Q: The target is a DUF5060 domain-containing protein from Eubacteriales: MIQNKMFELVFQGEKPDGSETLADIKAVFTNGNSSQSVKGFYDGNGTYKVRFLPREAGVYSWKVTGAVEAEGQEKSMSSIPGT

The starting nanobody, numbered sequentially along its chain, is: QVKLQQSGGGLVQPGGSLRLSCAASESVISDSIMGWYRQAPGNQRELVATIDTDGGTNYADSVKGRFTISRDNAKNTVYLQMNNLEPGDTAVYYCNLFYRPSENTITIYWGQGTQVTVSS

Modelled complex:
């Protein structure tokens, strides 16, 4: 994850529950003092996506709920000149 | 596009053993975190086991000492060895794979699911 660059989570394949819910996916990105909620989308062929634009450097915790459930952490690196 | 193909489920008596397999269509598992999840009808999906890129493993408390996750990078396959099975282990088992194709993307793939039934 890079500060001020689009970060993307891509979910592909069979989902673990027996029901399907198109476009019913949400993510929460948390960086210390703030949380941002973003709505995911269905991109066809069993693919769900979540896009997030981190404005700060630092560690973001993320949690996806709805049609897909997952969580993790990403370090947002500062925009680095020359790389 | 990576495809996960699961196999190895079925019906087994309590105390029995099964080994689940999850084969990736591409050579990506050595750079990926892989896991096994399970879901019984009407219940939430629960994590069973994970194996990280350096071979570190983690297990749900309910399966510790009975289940073993392993990876064969040459075969692009992750395994779940399930020993001393109990009726409470009855579920659909799903493998997944967390792949990082770039610094700004994580792709999570799911297998199709495999039924495991433990019945006396």
């Amino acid at each position: 994850m890079i500060q001020n660059k689009m970060f993307e989570l891509v979910f592909q394949g069979e989902k673990p529950d027996g029901s399907e819910t198109l476009a019913d996916i949400k993510a929460v990105f948390t960086n210390g003092n703030s949380s941002q909620s973003v709505k995911g989308f269905y991109d066809g062929n069993g693919t769900y996506k979540v896009r997030f634009l981190p404005r700060e450097a630092g560690v973001y915790s993320w949690k996806v709920t709805g049609a897909v459930e997952a969580e993790g952490q990403e370090k947002s690196m500062s925009s680095i000149p020359g790389t | 596009q990576v495809k996960l193909q699961q196999s190895g489920g079925g019906l087994v008596q309590p105390g029995g053993s099964l080994r689940l397999s999850c084969a990736a269509s591409e050579s990506v598992i050595s750079d990926s975190i892989m896991g096994w999840y399970r879901q019984a009808p009407g219940n939430q999906r629960e994590l069973v086991a994970t194996i990280d890129t350096d071979g570190g493993t983690n297990y749900a408390d309910s399966v510790k000492g009975r289940f073993t996750i392993s990876r064969d990078n040459a075969k692009n396959t992750v395994y779940l060895q399930m020993n001393n099975l109990e009726p409470g282990d009855t579920a659909v088992y799903y493998c997944n794979l967390f792949y990082r194709p770039s610094e700004n993307t994580i792709t999570i793939y799911w297998g199709q699911g495999t039924q495991v039934t433990v019945s006396s």

A: All structures and binding effects here are computed, and none has been tested experimentally.

Q: Is p.Thr107Leu predicted to reduce binding to the target?

A: Yes, it reduces it. The binder's Thr107, in CDR3, rests against target Val10 and Gln12. Leucine is bulkier and lacks threonine's hydroxyl and strand-favoring branch near the backbone, but this candidate has no reliable pose to show whether that matters. The starting design remains the running best.

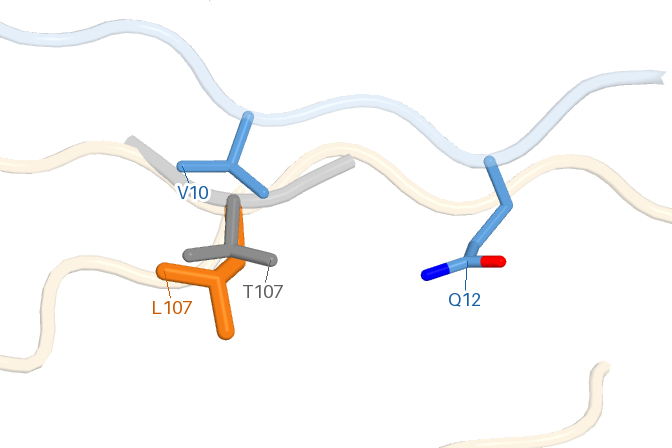
Position 107 with p.Thr107Leu beside target Val10 and Gln12, with the old side chain gray, the new one orange and target residues blue. Throughout, dashed lines are the polar contacts of just the one model drawn; the text goes by what most predictions agree on, which may be fewer bonds.

Q: Does p.Arg100His + p.Asn104Thr + p.Ile108Val improve predicted binding?

A: No, it makes it much worse. In CDR3, Arg100 forms a salt bridge with target Glu74, Asn104 hydrogen-bonds to the backbone of target Ile2, and Ile108 lies against target Phe11. The candidate cannot be placed with confidence. Histidine is shorter and mostly uncharged, and valine offers less hydrophobic surface, so several losses may add up.

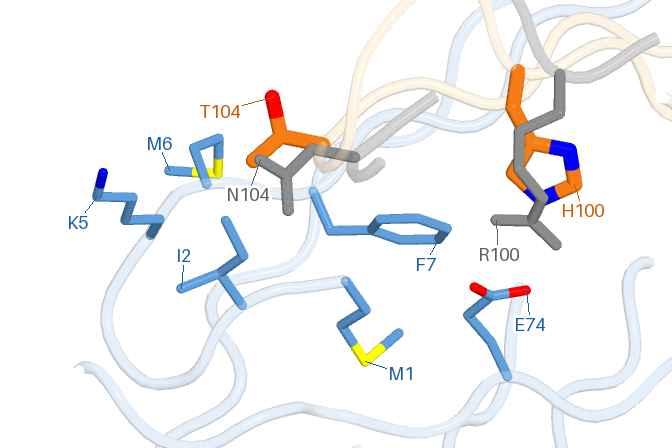
p.Asn104Thr and p.Arg100His, with target residues including Ile2 and Glu74.

Q: Up, down, or flat: predicted binding after p.Asn104Ala + p.Ile106Ala + p.Ile108Pro?

A: Sharply down, with no dependable pose. These binder positions pair backbone to backbone with target Glu8, Val10 and Gln12, like an added strand of a sheet. Proline cannot donate a backbone hydrogen bond, and the alanines remove side chains that meet target Ile2, Phe7 and Leu9. Any of these could contribute.

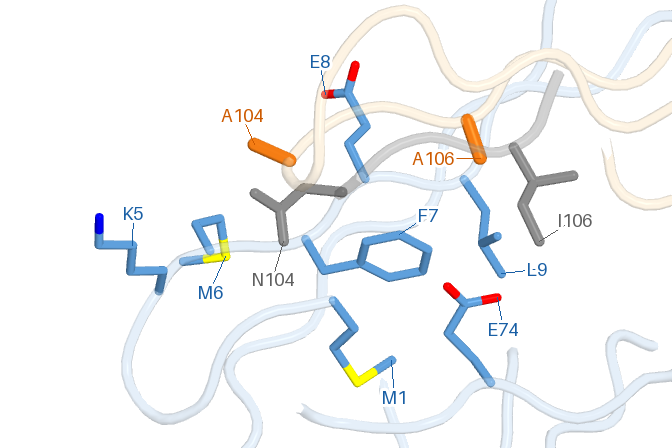
p.Ile106Ala and p.Asn104Ala near target Met1, Phe7, Glu8 and Leu9.

Q: Would the p.Tyr109Asp variant be expected to bind weaker than the running best, or stronger?

A: Weaker, most likely. The binder's Tyr109, in CDR3, leans on target Gln12. Aspartate's placement is uncertain, but a small, charged group plausibly cannot replace the ring's broad surface.

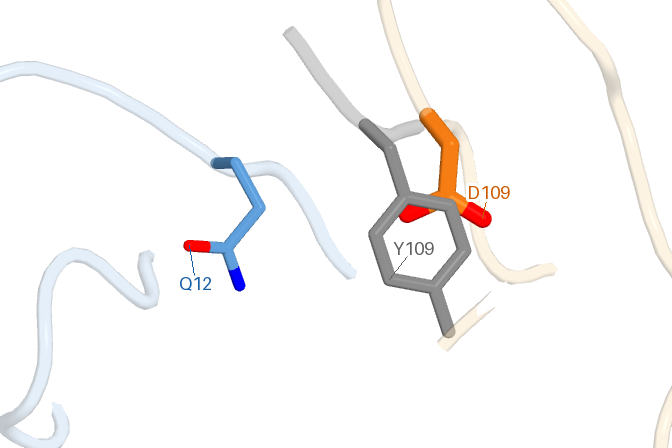
p.Tyr109Asp beside target Gln12.

Q: Will the target be bound less tightly after p.Asn104His, according to the prediction?

A: Yes, less tightly. The binder's Asn104 both nestles against target Ile2 and hydrogen-bonds to its backbone, while its own backbone pairs with target Glu8. No clear pose emerges for histidine. Since this mutation comes alone, it suggests the compact amide suits the spot better than a ring.

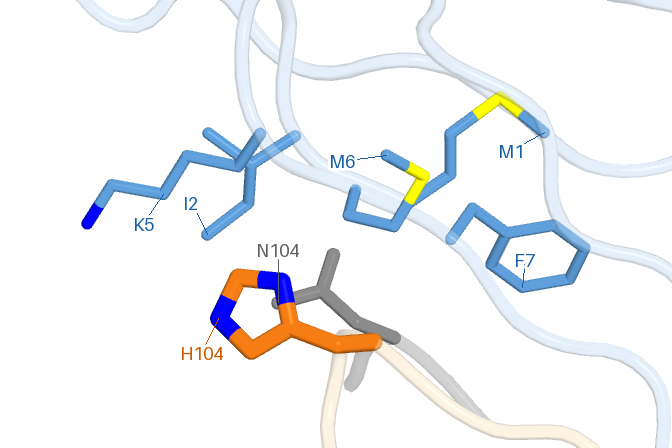
p.Asn104His with target Met1, Ile2, Lys5, Met6 and Phe7.

Q: Is p.Phe98Leu + p.Ile106Val + p.Tyr109Arg expected to reduce binding?

A: Yes, it reduces it. The binder's Phe98, in CDR3, only grazes target Trp62, whereas Ile106 sits on target Phe7 and Leu9 and Tyr109 on Gln12. Valine shortens the hydrophobic reach and arginine replaces a flat ring with a flexible chain. The new contacts are unresolved, and no single mutation can be blamed.

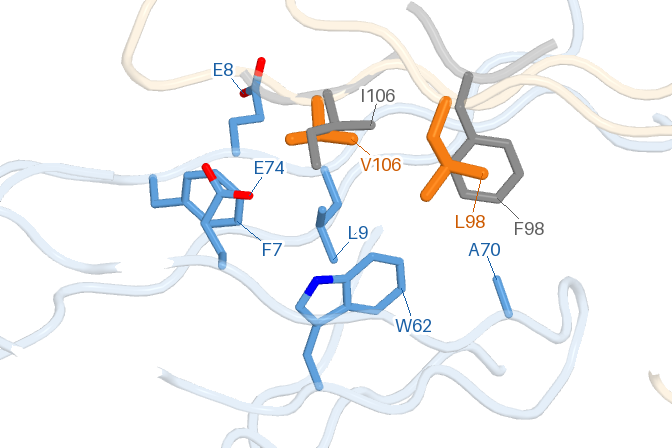
p.Ile106Val and p.Phe98Leu near target Phe7, Leu9 and Trp62.

Q: Does p.Arg100Glu + p.Asn104Ser + p.Tyr109Pro improve binding in the model?

A: No, it makes it far worse, and the binder finds no convincing position. Glutamate would put a negative charge where Arg100 pairs with target Glu74. Serine may fall short of target Ile2, and proline both removes the ring from target Gln12 and constrains the pairing strand.

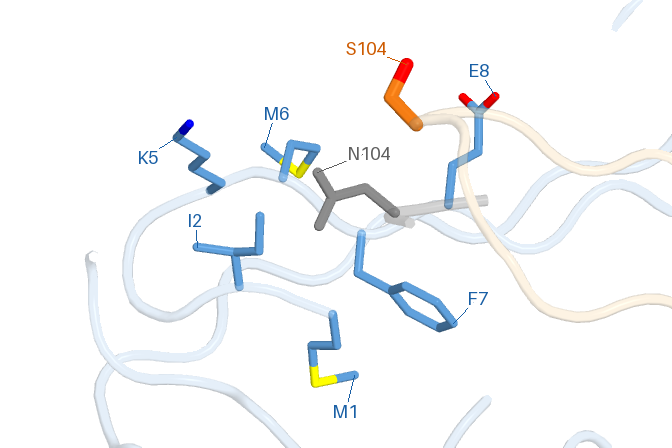
p.Asn104Ser laid onto the earlier design's pose, near target Ile2, Phe7 and Glu8.

Q: Up, down, or flat: computed binding after p.Glu103Asp + p.Thr105Ser + p.Ile106Thr?

A: Down by a wide margin. In CDR3, Glu103 bonds through its backbone to target Met1, Thr105 just brushes target Phe7, Glu8 and Val10, and Ile106 covers Phe7 and Leu9. The resulting pose is unreliable. Threonine may be too small for that patch, and aspartate and serine favor strands less than the residues they replace.

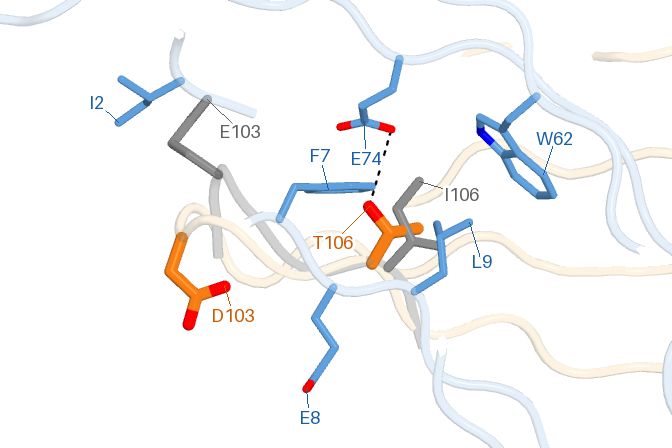
p.Ile106Thr and p.Glu103Asp with target Ile2, Phe7, Glu8 and Leu9.

Q: Would p.Arg100Thr + p.Thr107Ala + p.Ile108Val be predicted to bind weaker than the running best, or stronger?

A: Much weaker, most likely. Threonine cannot form Arg100's salt bridge with target Glu74, and the other mutations trim side chains lying on target Val10, Gln12 and Phe11. With no trustworthy pose, the combined loss of charge and packing is only an inferred cause.

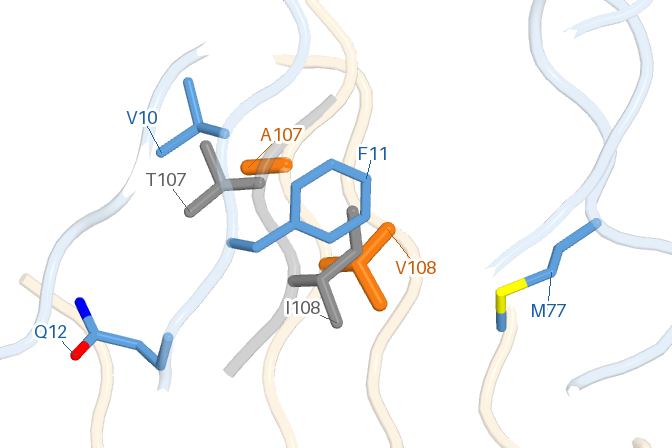
p.Ile108Val and p.Thr107Ala beside target Val10, Phe11 and Gln12.

Q: Will the target be bound less tightly in the model after p.Phe98Arg?

A: No, more tightly. Where the binder's phenylalanine scarcely meets target Trp62, arginine hydrogen-bonds to the backbone of target Glu71. Its length and hydrogen-bond donors apparently put an underused position to work, and its charge may suit this glutamate-rich region. This candidate becomes the running best.

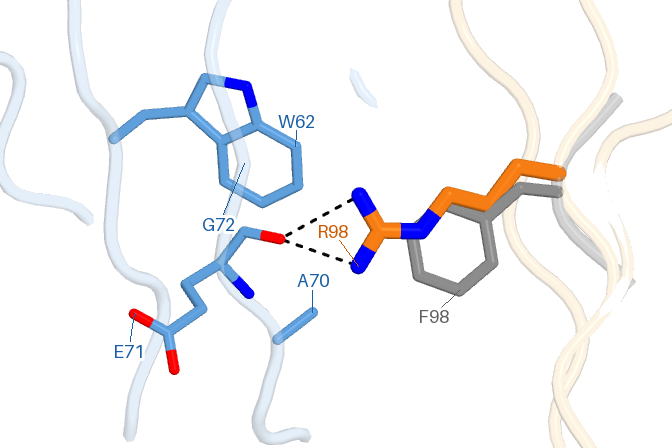
p.Phe98Arg with target Trp62, Ala70, Glu71 and Gly72.

Q: Is p.Thr105Leu + p.Ile106Lys + p.Thr107Leu predicted to reduce binding?

A: No, it increases it. The binder's Leu105 settles against target Glu8, which threonine only skims. Lys106 keeps isoleucine's backbone pairing and its packing on target Phe7 and Leu9, and turns a simple contact with Glu74 into a salt bridge. Lysine's hydrocarbon stem and charged tip seem suited to a hydrophobic patch bordered by an acid.

Leu107 stays on target Val10, while the binder's Ile108 loses its backbone bond to target Gln12. Since p.Thr107Leu alone is unfavorable in the starting design, it is either offset or better accommodated here. The gain belongs to the set, which carries forward with Arg98 as the running best.

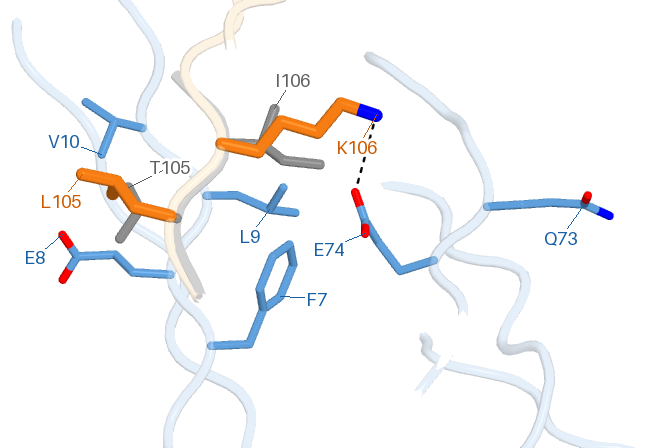
p.Ile106Lys and p.Thr105Leu near target Phe7, Glu8, Leu9 and Glu74.

Q: Does p.Asn104Arg improve predicted binding?

A: No, it makes it much worse. The binder's Asn104 still bonds to the backbones of target Ile2 and Glu8, and the arginine variant has no credible pose. As with histidine, a larger side chain may fit poorly against the target's N-terminal loop.

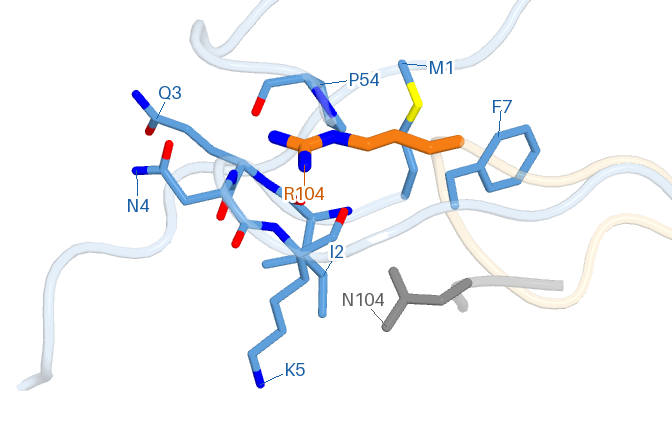
p.Asn104Arg laid onto the earlier design's pose, among target residues including Met1, Ile2, Lys5 and Phe7.

Q: Up, down, or flat: expected binding after p.Arg98Phe + p.Glu103Lys + p.Tyr109Gly?

A: Steeply down. Phenylalanine cannot make Arg98's hydrogen bond to target Glu71. Lysine reverses the charge of Glu103, which touches target Met1 and Ile2, and glycine leaves no side chain for target Gln12. The pose is uncertain, and only the reversion at 98 is separately predicted to be unfavorable.

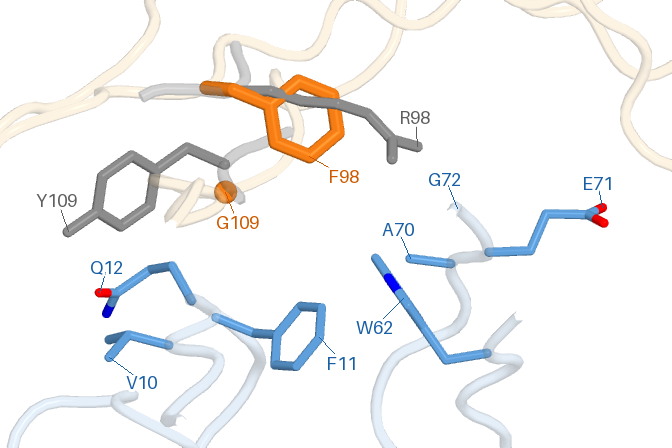
p.Arg98Phe and p.Tyr109Gly laid onto the earlier design's pose, with target Gln12, Trp62 and Glu71.

Q: Would p.Leu105Phe + p.Lys106Leu + p.Leu107Arg be expected to bind weaker than the running best, or stronger?

A: Far weaker, most likely. Leucine at 106 could still cover target Phe7 and Leu9 but cannot form lysine's salt bridge with Glu74. The flanking mutations put a rigid ring by target Glu8 and a charge by Val10. The model settles on no firm arrangement, so their shares are unknown.

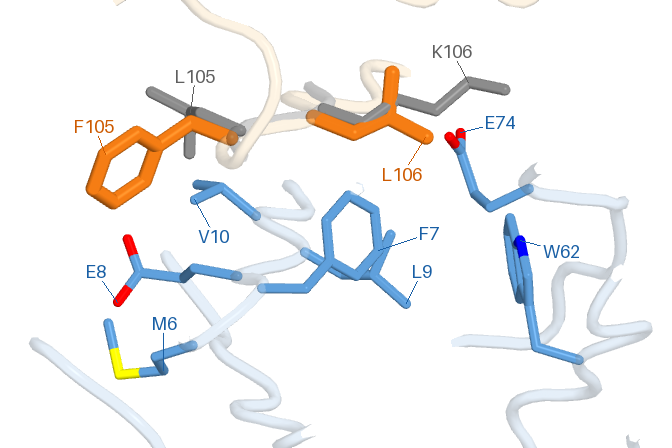
p.Lys106Leu and p.Leu105Phe near target Phe7, Glu8, Leu9 and Glu74.

Q: Will the target be bound less tightly after p.Val28Ile + p.Ile33Thr + p.Gly56Ile, by prediction?

A: No, more tightly. Binder positions 28 and 33 lie in CDR1 and 56 in CDR2, and none touches the target steadily before or after. The contacts do not explain the gain, though an indirect effect on loop shape is possible. All three mutations join the running best.

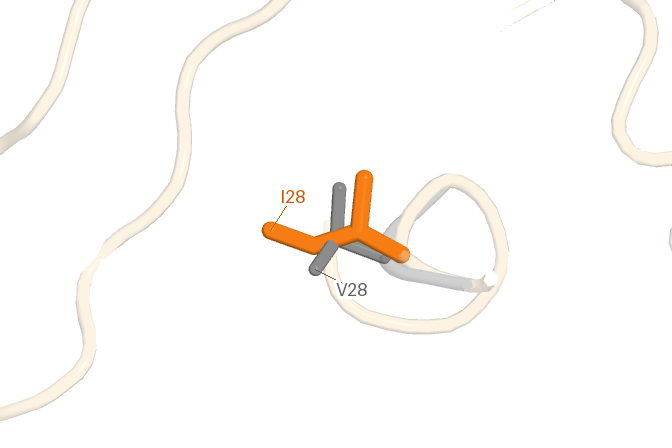
p.Val28Ile, with no target residue close enough to be drawn.

Q: Is p.Arg98Leu + p.Leu105Arg + p.Lys106Ile predicted to reduce binding?

A: Yes, it reduces it greatly. The binder's Arg105 gains a salt bridge with target Glu8 and packs against Val10. However, Leu98 gives up the bond to target Glu71 for a faint touch on Trp62, and Ile106 keeps its packing and backbone bonds but loses the salt bridge with Glu74. In the framework, Gln1 leaves target Gln12 and Trp110 loses a hydrogen bond to the backbone of target Glu69. The new charge pair apparently cannot make up for all this.

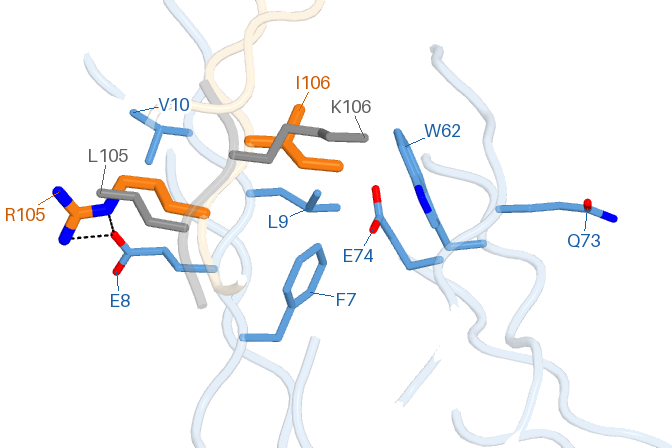
p.Lys106Ile and p.Leu105Arg with target Phe7, Glu8, Val10 and Glu74.

Q: Does p.Arg100Leu + p.Asn104Ile + p.Leu105His improve computed binding?

A: No, it makes it far worse. Leucine removes the charge that pairs with target Glu74, while binder positions 104 and 105 meet target Glu8 through backbone bonding and packing respectively. Isoleucine's branching and histidine's polar ring might disturb those contacts, but the pose is too doubtful to tell.

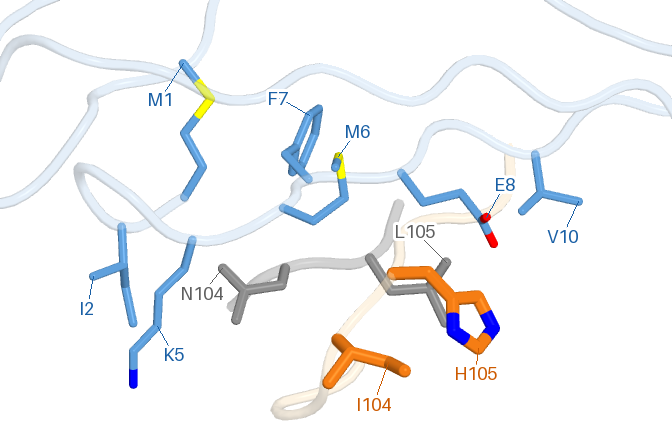
p.Asn104Ile and p.Leu105His laid onto the earlier design's pose, near target Ile2, Glu8 and Val10.

Q: Which design is best overall?

A: The one carrying p.Val28Ile + p.Ile33Thr + p.Gly56Ile + p.Phe98Arg + p.Thr105Leu + p.Ile106Lys + p.Thr107Leu. It is predicted to bind far better than the start, with moderate confidence in its interface.

Its sequence is: QVKLQQSGGGLVQPGGSLRLSCAASESIISDSTMGWYRQAPGNQRELVATIDTDGITNYADSVKGRFTISRDNAKNTVYLQMNNLEPGDTAVYYCNLRYRPSENLKLIYWGQGTQVTVSS

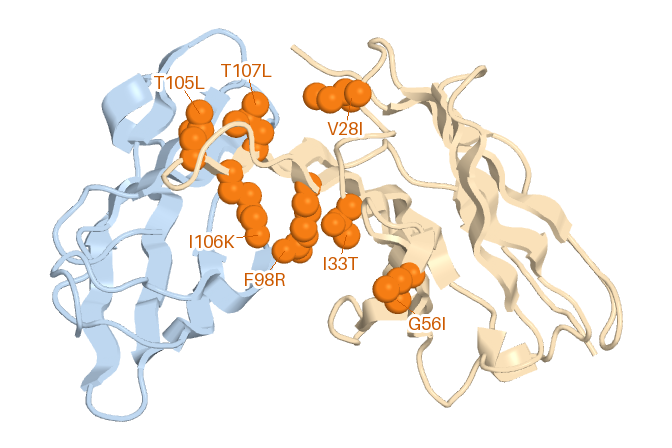
The final complex, with the target pale blue, the binder pale orange and side chains that differ from the start as orange spheres.

Q: What does this target want from a binder?

A: The predictions favor a CDR3 that runs along the target's Phe7 to Gln12 strand, pairing its backbone at 104, 106 and 108 with target Glu8 and Val10. Packing comes from Leu105 on target Glu8, Leu107 on Val10, Ile108 on Phe11 and Trp62, and Tyr109 on Gln12. Binder Glu103 meets the target's N-terminus, and framework Gln1 and Trp110 add contacts with target Gln12 and Glu69.

They also favor long, positive side chains facing the neighboring acidic strand: Arg98 for the backbone of target Glu71, and Arg100 and Lys106 for Glu74, with the lysine's stem covering Phe7 and Leu9.

Single mutations argue against histidine or arginine in place of Asn104, and against aspartate in place of Tyr109. Combined mutations argue, less directly, against proline in the pairing strand, smaller side chains at 106 to 109, and removing the positive charge at 98, 100 or 106.